The target is a CoA binding domain protein from Bacillota.

Target sequence: MFANDILKNNQTFAVIGVSPDPEKYSYRIFKRLLENGYQTYGISPRYENIDGIPIYPDLSSVPAKIEVAVFVVNPKIGATYVTQCQEAGVQYLWMQPGTYDDALIDTLSQSQIPYVLDCILQRCPEK

Starting nanobody, numbered sequentially along the chain: QVQLQESGGGLVQAGGSLRLSCAASGNYDSRYASGWYRQAPGKEREFVAAIISGGILIYADSVKGRFTISRDNAKNTVYLQMNSLKPEDTAVYYCASNGRRYWGQGTQVTVSS

Co-folded model of the target and the binder:
């Protein structure tokens, strides 16, 4: 499955929309990727760190080449990050459930970045 | 290397306005996020406003509708226009640039009731 190939063949992930709230999916996804050994960077303009881990205000600020961008924001906010992903050279977009609508899918298709509609928590086991 | 110089802080009555400026020198890069943060006595530093990549403006809920962040790329300067100030806005205001890699020394804003 294309989603499993992304997880198998890539190491460096950004999670867009991270929160320090353990009840939020964005926190759980961030921690799950870290637990599974991925080099994982959290993106939020609102937080400087989560559990002592530095958080970055945008993709361009990340001190690494991001291969996969995981979207955990509503479609309106997500649309604002597609251009950042293009400019950062992101290779794949991973859209969590509830993060896309028809307008955003059109935007993703025009971006020419391959994307998947899938759930990190279903693909990455708890550790 | 980037040096950031904040200015425009001071004492103001509630309901008043102030405009903060953050002038950057050195290798300032407007492609990265610039923003304002604040720290009140006895509290952790908190987010106020940012201009992130692509020119997108983000505000903390507590200041939305009252504060406006803007940038003058010709002057390498980021501004924070603060209107309808409240005593709760009293804090040291810090600007950050290049994705929070560089920080200014802070400027005091005091709002009296």
């Amino acid at each position: 499955m294309f989603a499993n190939d992304i997880l198998k063949n890539n190491q460096t992930f950004a999670v867009i929309g991270v929160s320090p709230d353990p009840e939020k999916y964005s926190y759980r996804i961030f921690k799950r990727l870290l637990e599974n050994g991925y080099q994982t960077y959290g993106i939020s303009p609102r937080y400087e760190n989560i559990d002592g881990i530095p958080i970055y205000p945008d993709l361009s600020s990340v001190p690494a080449k991001i291969e996969v961008a995981v979207f955990v924001v509503n479609p309106k906010i997500g649309a604002t990050y597609v251009t950042q992903c293009q400019e950062a050279g992101v290779q794949y977009l991973w859209m969590q459930p509830g993060t896309y609508d028809d307008a955003l899918i059109d935007t993703l298709s025009q971006s020419q970045i391959p994307y998947v509609l899938d759930c990190i928590l279903q693909r990455c086991p708890e550790k | 290397q980037v040096q950031l110089q904040e200015s425009g802080g001071g004492l103001v009555q509630a309901g008043g306005s102030l405009r903060l400026s953050c002038a950057a020198s050195g290798n300032y890069d407007s492609r990265y996020a610039s923003g304002w943060y604040r720290q009140a006595p006895g509290k952790e530093r908190e987010f106020v406003a940012a201009i992130i990549s692509g020119g997108i403006l983000i505000y903390a809920d507590s200041v939305k509708g009252r504060f406006t962040i803007s940038r003058d790329n010709a002057k390498n300067t980021v501004y924070l226009q603060m209107n309808s100030l409240k005593p709760e806005d009293t804090a040291v205001y810090y600007c950050a640039s290049n994705g929070r890699r560089y920080w200014g020394q802070g400027t005091q804003v005091t709002v009296s009731s």

All structures and binding effects here are computed rather than measured, and may be mistaken.

## Variant 1: I52L and G99R

Swapping I52L in the binder's CDR2 and G99R in its CDR3 sends computed binding sharply down. In the parent sequence, I52 rests on target P45, while G99 grazes target P57 and S61. The variant has no reliable pose, so either the reshaped contact or the bulky new arginine could be responsible.

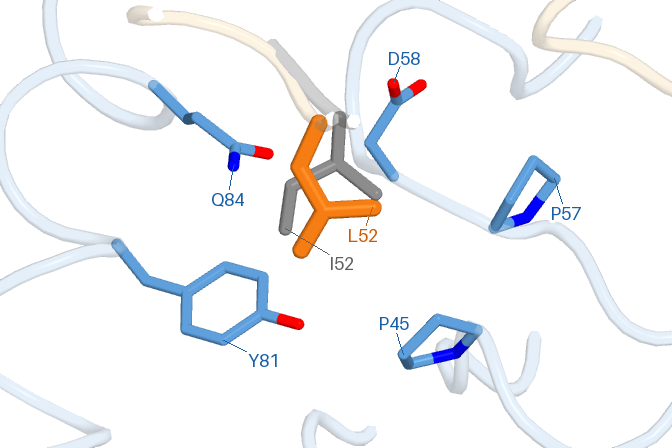
I52L on the parent pose near target P45 and P57, with the old side chain gray, the new one orange and target residues blue. Dashes in these pictures mark polar contacts in a single prediction; a bond that most other predictions lack is treated as absent in the text.

## Variant 2: I56Q, I58S and R100Y

Together, I56Q, I58S and R100Y are predicted to destabilize the complex severely. The two CDR2 isoleucines lie against target T80 and P45, respectively, and R100 in CDR3 hydrogen-bonds to the backbone of target Y47 and I55. No convincing pose remains, perhaps because two nonpolar contacts turn polar as the arginine is removed.

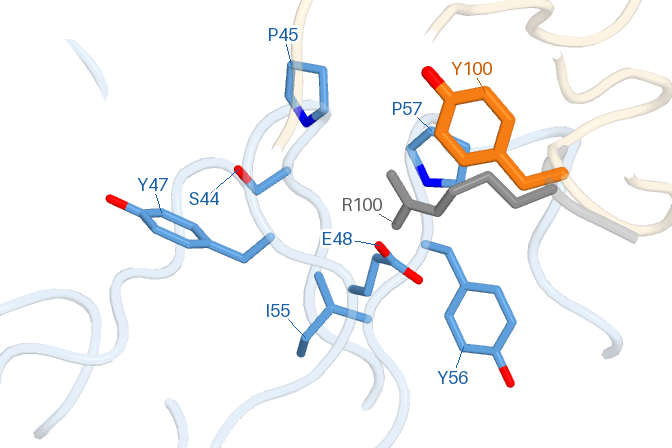
R100Y on the parent pose, beside target Y47, E48, I55 and P57.

## Variant 3: Y32S and R100W

With Y32S and R100W, computed binding goes up. In CDR1, the tyrosine's packing against target S60 gives way to a light touch on target D58 and S60. W100 gives up the arginine's hydrogen bonds and lies against target P45 and P57, while binder Y37 gains a hydrogen bond to the target Y47 backbone and contact with target E48.

Aromatic faces pair well with proline rings, which may explain the gain, although neither swap is tested alone. Both enter the parent sequence.

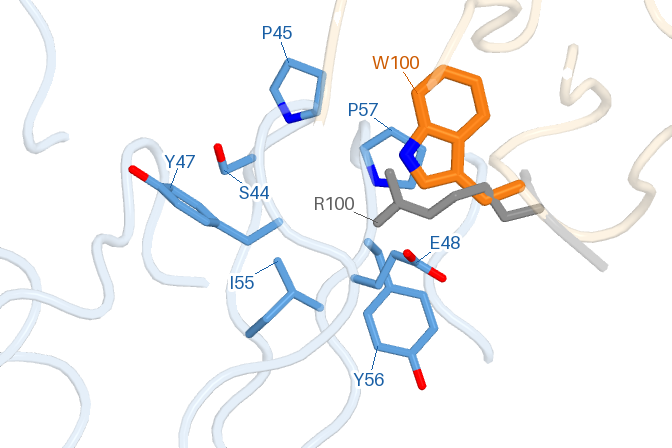
R100W among target P45, Y47, E48 and P57.

## Variant 4: R31G and A33W

The CDR1 swaps R31G and A33W are predicted to diminish binding greatly. R31 has no lasting contact, whereas A33 sits against target P57. The variant cannot be placed reliably, plausibly because tryptophan overfills a space suited to a methyl group.

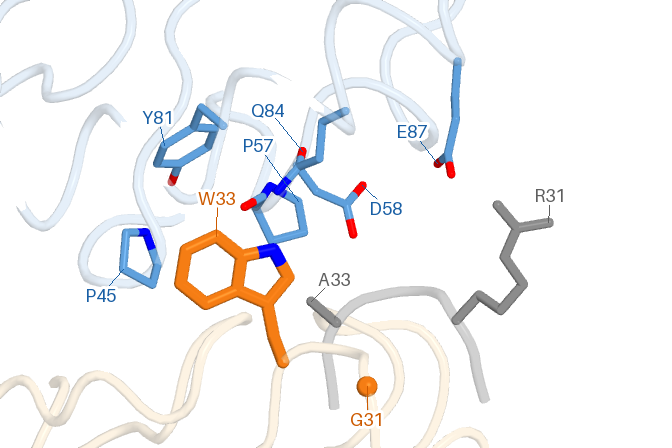
A33W and R31G, with target P45, P57, D58 and Y81.

## Variant 5: R31G, I58V and Y59D

Combining R31G, I58V and Y59D is predicted to stabilize the complex. The contacts do little to explain this: position 31 stays unengaged, V58 still meets target P45, and binder I52 even loses contact with target Y81. D59 keeps the backbone hydrogen bond to target R46, and its negative charge may complement that arginine, though no salt bridge is seen.

All three swaps are carried forward. Since R31G is tolerated here, A33W is the likelier cause of the previous result.

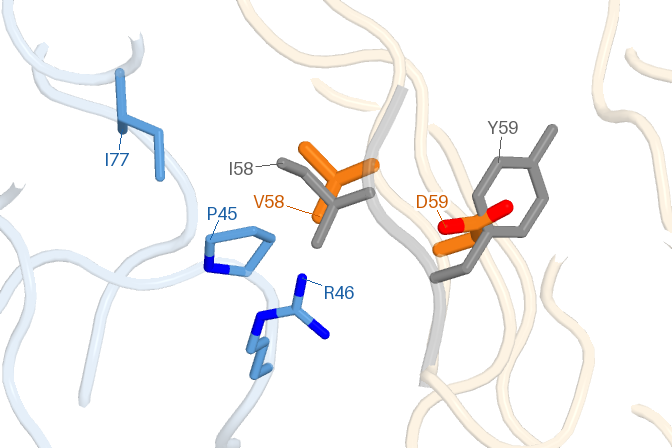
I58V and Y59D near target P45, R46 and I77.

## Variant 6: S53D and I56Y

S53D with I56Y brings computed binding far down, leaving no dependable pose. In the parent sequence, S53 makes a backbone hydrogen bond to target D58 and packs against it and target Q84, while I56 only brushes target T80. An aspartate so near another carboxylate is probably repelled, though the larger tyrosine may also contribute.

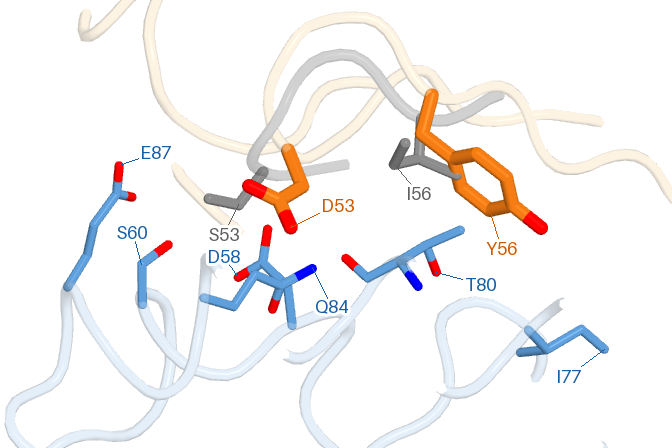
S53D and I56Y on the parent pose, near target D58, T80 and Q84.

## Variant 7: D59N and G99L

For D59N and G99L, the prediction is a strongly destabilized complex. Asparagine removes the negative charge near target R46, and leucine adds bulk where glycine just reaches target P57 and S61. Without a trustworthy pose, both remain possible explanations.

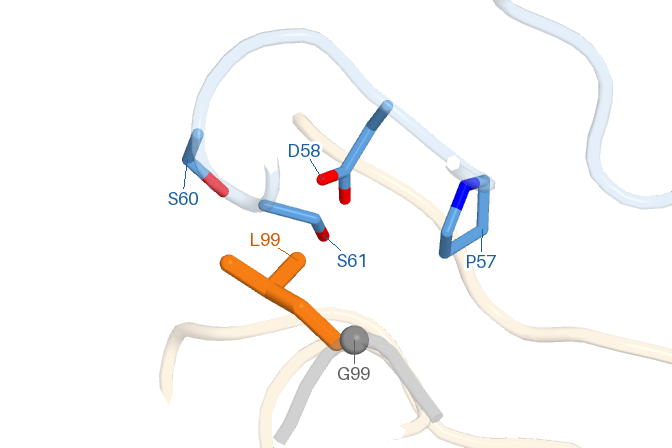
G99L on the parent pose, beside target P57 and S61.

## Variant 8: A33M, I52M and S53L

A33M, I52M and S53L together are predicted to diminish binding. M33 extends the alanine's contact with target P57 to target P45 and D58. M52 keeps target P45 but trades target P57 and D58 for Y81. L53 retains only target Q84, losing its backbone hydrogen bond, and binder V58 leaves target P45. The larger side chains seem to gain contacts at the expense of the fit of CDR2.

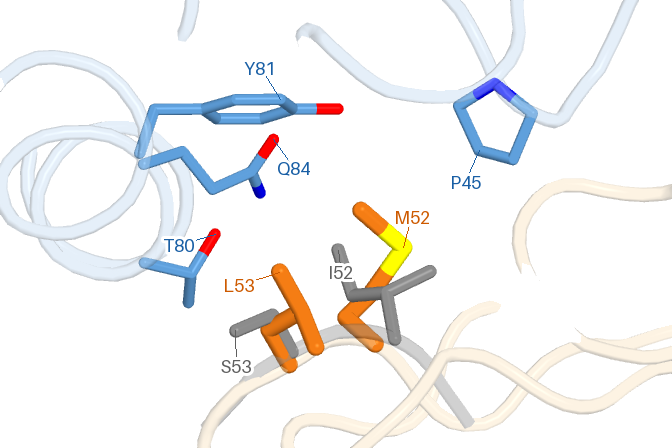
I52M and S53L near target P45, Y81 and Q84, with the parent laid onto the variant's pose.

## Variant 9: A33R and D59N

When A33R accompanies D59N, computed binding drops steeply and no credible pose emerges. A long, charged arginine may not fit where alanine meets target P57. However, D59N is shared with variant 7, so the lost charge near target R46 is also suspect.

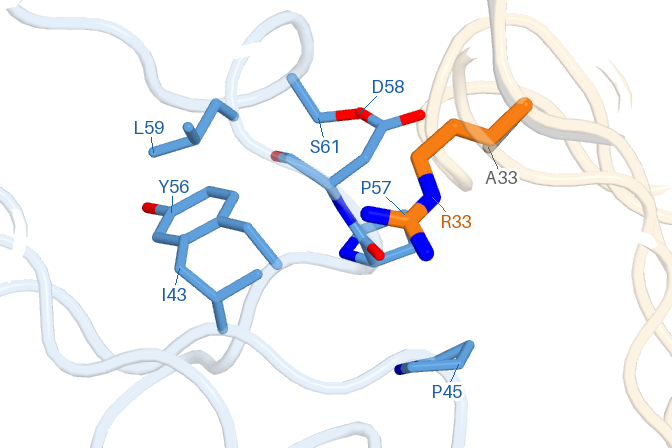
A33R on the parent pose, among target P45, P57 and D58.

## Variant 10: S32Y, D59Y and N98D

The swaps S32Y, D59Y and N98D are predicted to cause a large loss of binding. Of the three parent residues, only D59 steadily engages the target, at R46, and the variant has no settled pose. Both tyrosines are compatible with the starting complex, which casts some suspicion on N98D, but the contacts offer no clear cause.

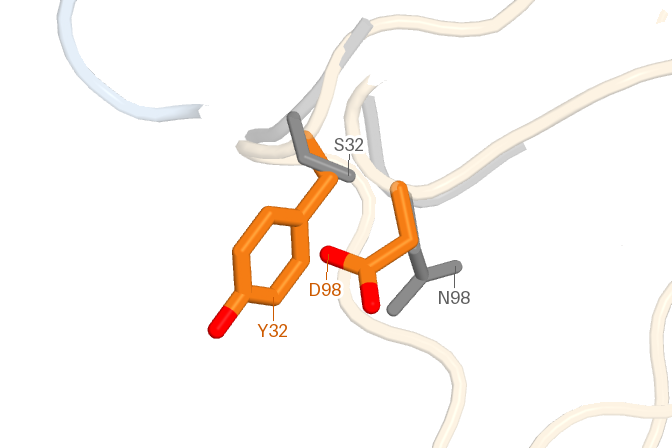
S32Y and N98D on the parent pose, with no target residue close enough to draw.

## Variant 11: I52T and D59E

Pairing I52T with D59E is predicted to destabilize the complex greatly. I52 spans target P45, P57 and D58, whereas the smaller, polar threonine scarcely reaches the first of these. E59 preserves the backbone hydrogen bond to target R46.

Binder V58 loses target P45, and S53 loses its backbone bond to target D58. New hydrogen bonds from the A33 backbone to target D58 and from S53 to target Q84 apparently cannot replace the missing packing.

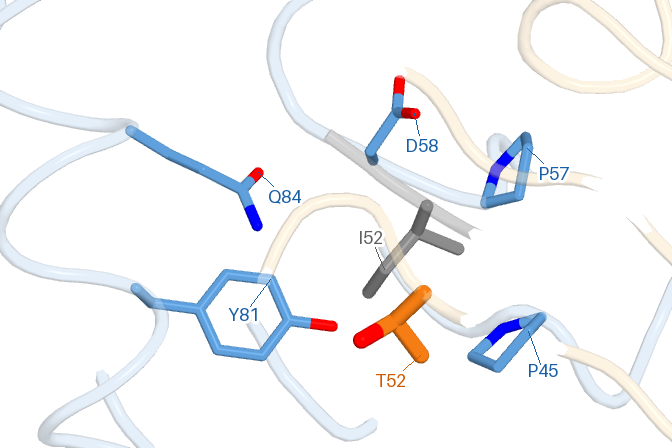
I52T facing target P45, P57 and D58.

## Variant 12: I52M and D59Y

Computed binding falls a long way with I52M and D59Y. Methionine keeps only target P45 from the isoleucine's three partners, while Y59 retains the backbone bond to target R46. Binder S53 disengages from target D58, which bonds to the backbone of binder A33 instead. As in variant 8, a flexible chain seems a poor substitute for branched isoleucine, though the lost charge at 59 may also matter.

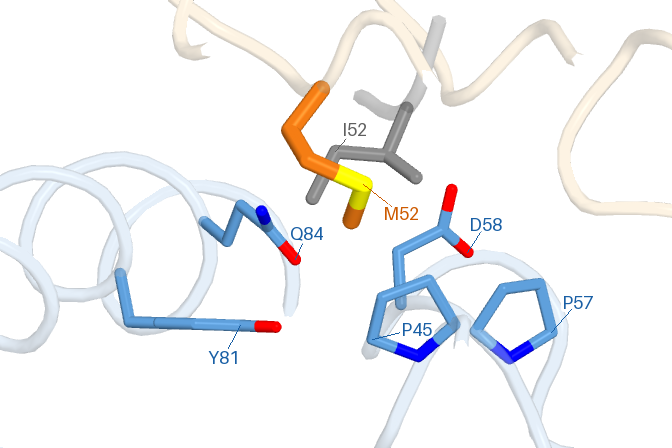
I52M with target P45, P57, D58 and Y81.

## Variant 13: I52V and S53E

I52V plus S53E is predicted to diminish binding severely, and no reliable pose is found. Valine trims a carbon from the side chain covering both target prolines. Glutamate, like the aspartate of variant 6, brings a negative charge toward target D58. Either could unseat the loop.

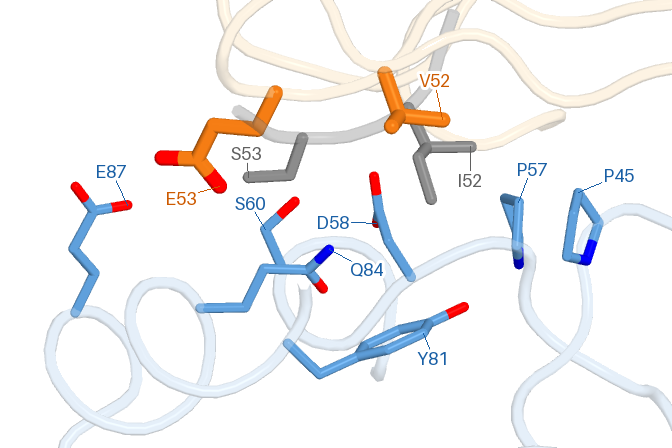
S53E and I52V on the parent pose, near target P45, P57, D58 and Q84.

## Variant 14: S53A and V58F

S53A plus V58F is predicted to boost binding. Alanine keeps the serine's contacts with target D58 and Q84 and adds a backbone hydrogen bond to the latter, so the hydroxyl appears dispensable. F58 retains the valine's contact with target P45 and also reaches target Y81, which binder I52 now touches again. A more continuous nonpolar patch is a plausible reason, though credit cannot be divided between the swaps. Both join the parent sequence.

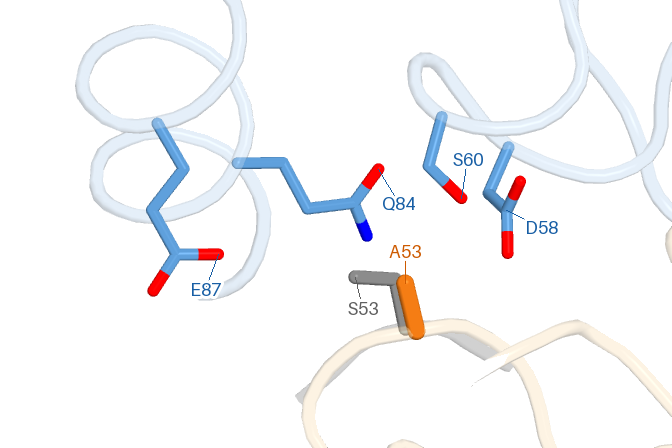
S53A beside target D58, S60 and Q84.

## Variant 15: A33W and N98G

Introducing A33W and N98G drives computed binding sharply down, with no convincing pose. N98 has no steady partner, while A33 still rests on target P57. Crowding by tryptophan is again the simpler explanation, although glycine could also loosen CDR3.

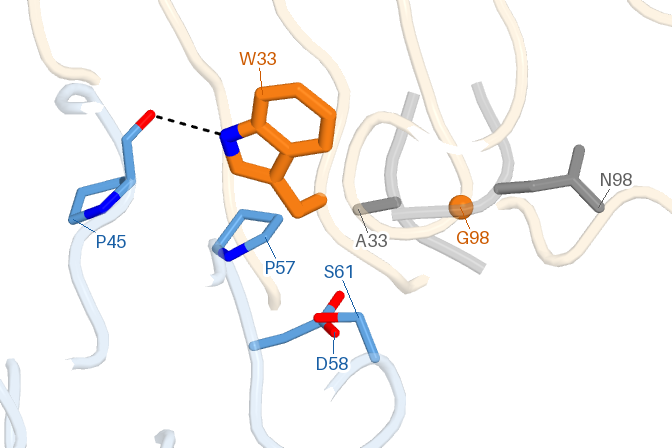
A33W and N98G, with target P45, P57, D58 and S61.

## Variant 16: A33W and F58V

A much less stable complex is predicted for A33W with F58V, and the binder cannot be placed with confidence. F58V removes the ring that spans target P45 and Y81. Valine supports a defined pose in an earlier parent sequence, however, so tryptophan against target P57 is the stronger suspect.

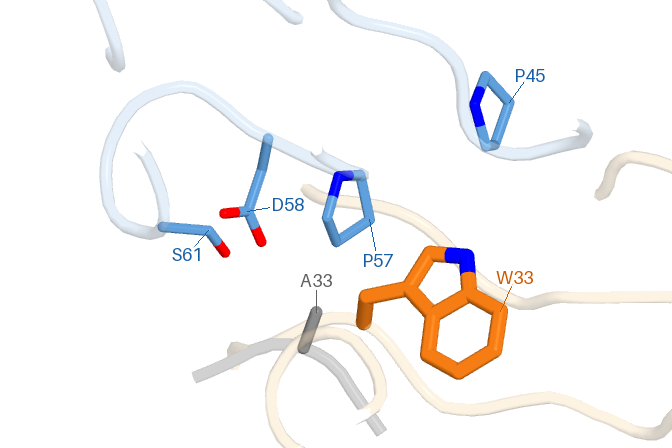
A33W near target P45, P57 and D58.

## Variant 17: G55D and N98G

G55D and N98G are predicted to diminish binding greatly. Neither position holds a steady target contact before or after, and the only loss is the packing of binder A53 against target D58. The contacts hardly explain so large an effect, but exchanging glycines may alter the shape or flexibility of the loops.

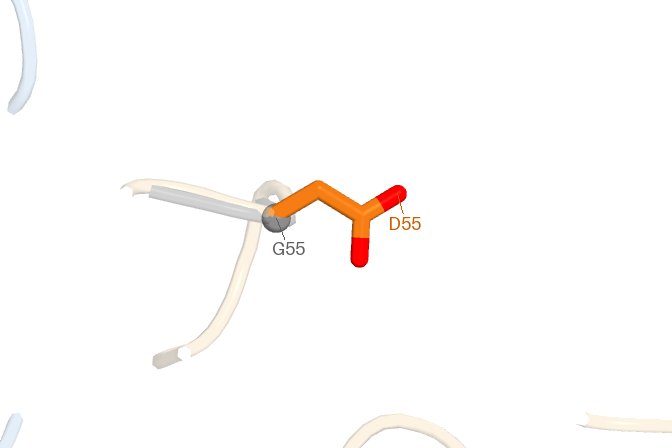
G55D, with no target residue close enough to draw.

## What the target favors

Variant 14 is the best design, with computed binding far above that of the starting nanobody. It carries R31G, Y32S, S53A, I58F, Y59D and R100W.

Final sequence: QVQLQESGGGLVQAGGSLRLSCAASGNYDSGSASGWYRQAPGKEREFVAAIIAGGILFDADSVKGRFTISRDNAKNTVYLQMNSLKPEDTAVYYCASNGWRYWGQGTQVTVSS

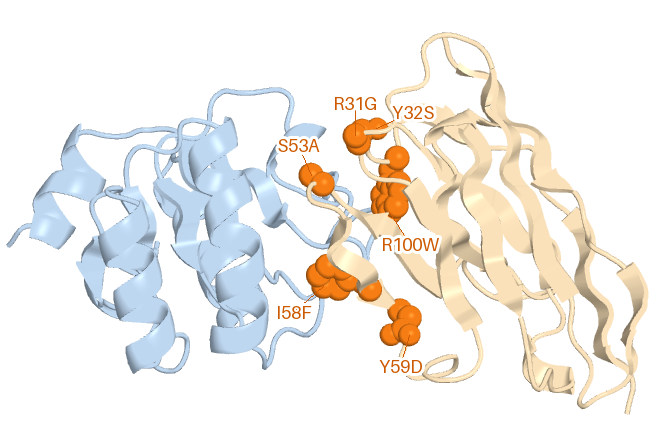
The final complex, with the target pale blue, the binder pale orange and side chains that differ from the start as orange spheres.

The predictions favor a closely fitted nonpolar surface over target P45, P57 and Y81. The binder supplies it with isoleucine at 52, aromatic rings at 58 and 100, and a small alanine at 33. Around this patch, alanine at 53 makes backbone hydrogen bonds with target D58 and Q84, aspartate at 59 makes one with target R46, and I56 meets target T80. The framework contributes too: binder F47 covers target P45 and R46, while binder Y37, W103 and a salt bridge from R45 engage target E48.

The predictions argue against bulk at binder position 33, acidic or large residues at 53, replacing I52 or D59, and filling in the glycines at 55 and 99. Because every swap is tested alongside others, these preferences are inferences, firmest where the pattern recurs, as at 33, 52 and 53.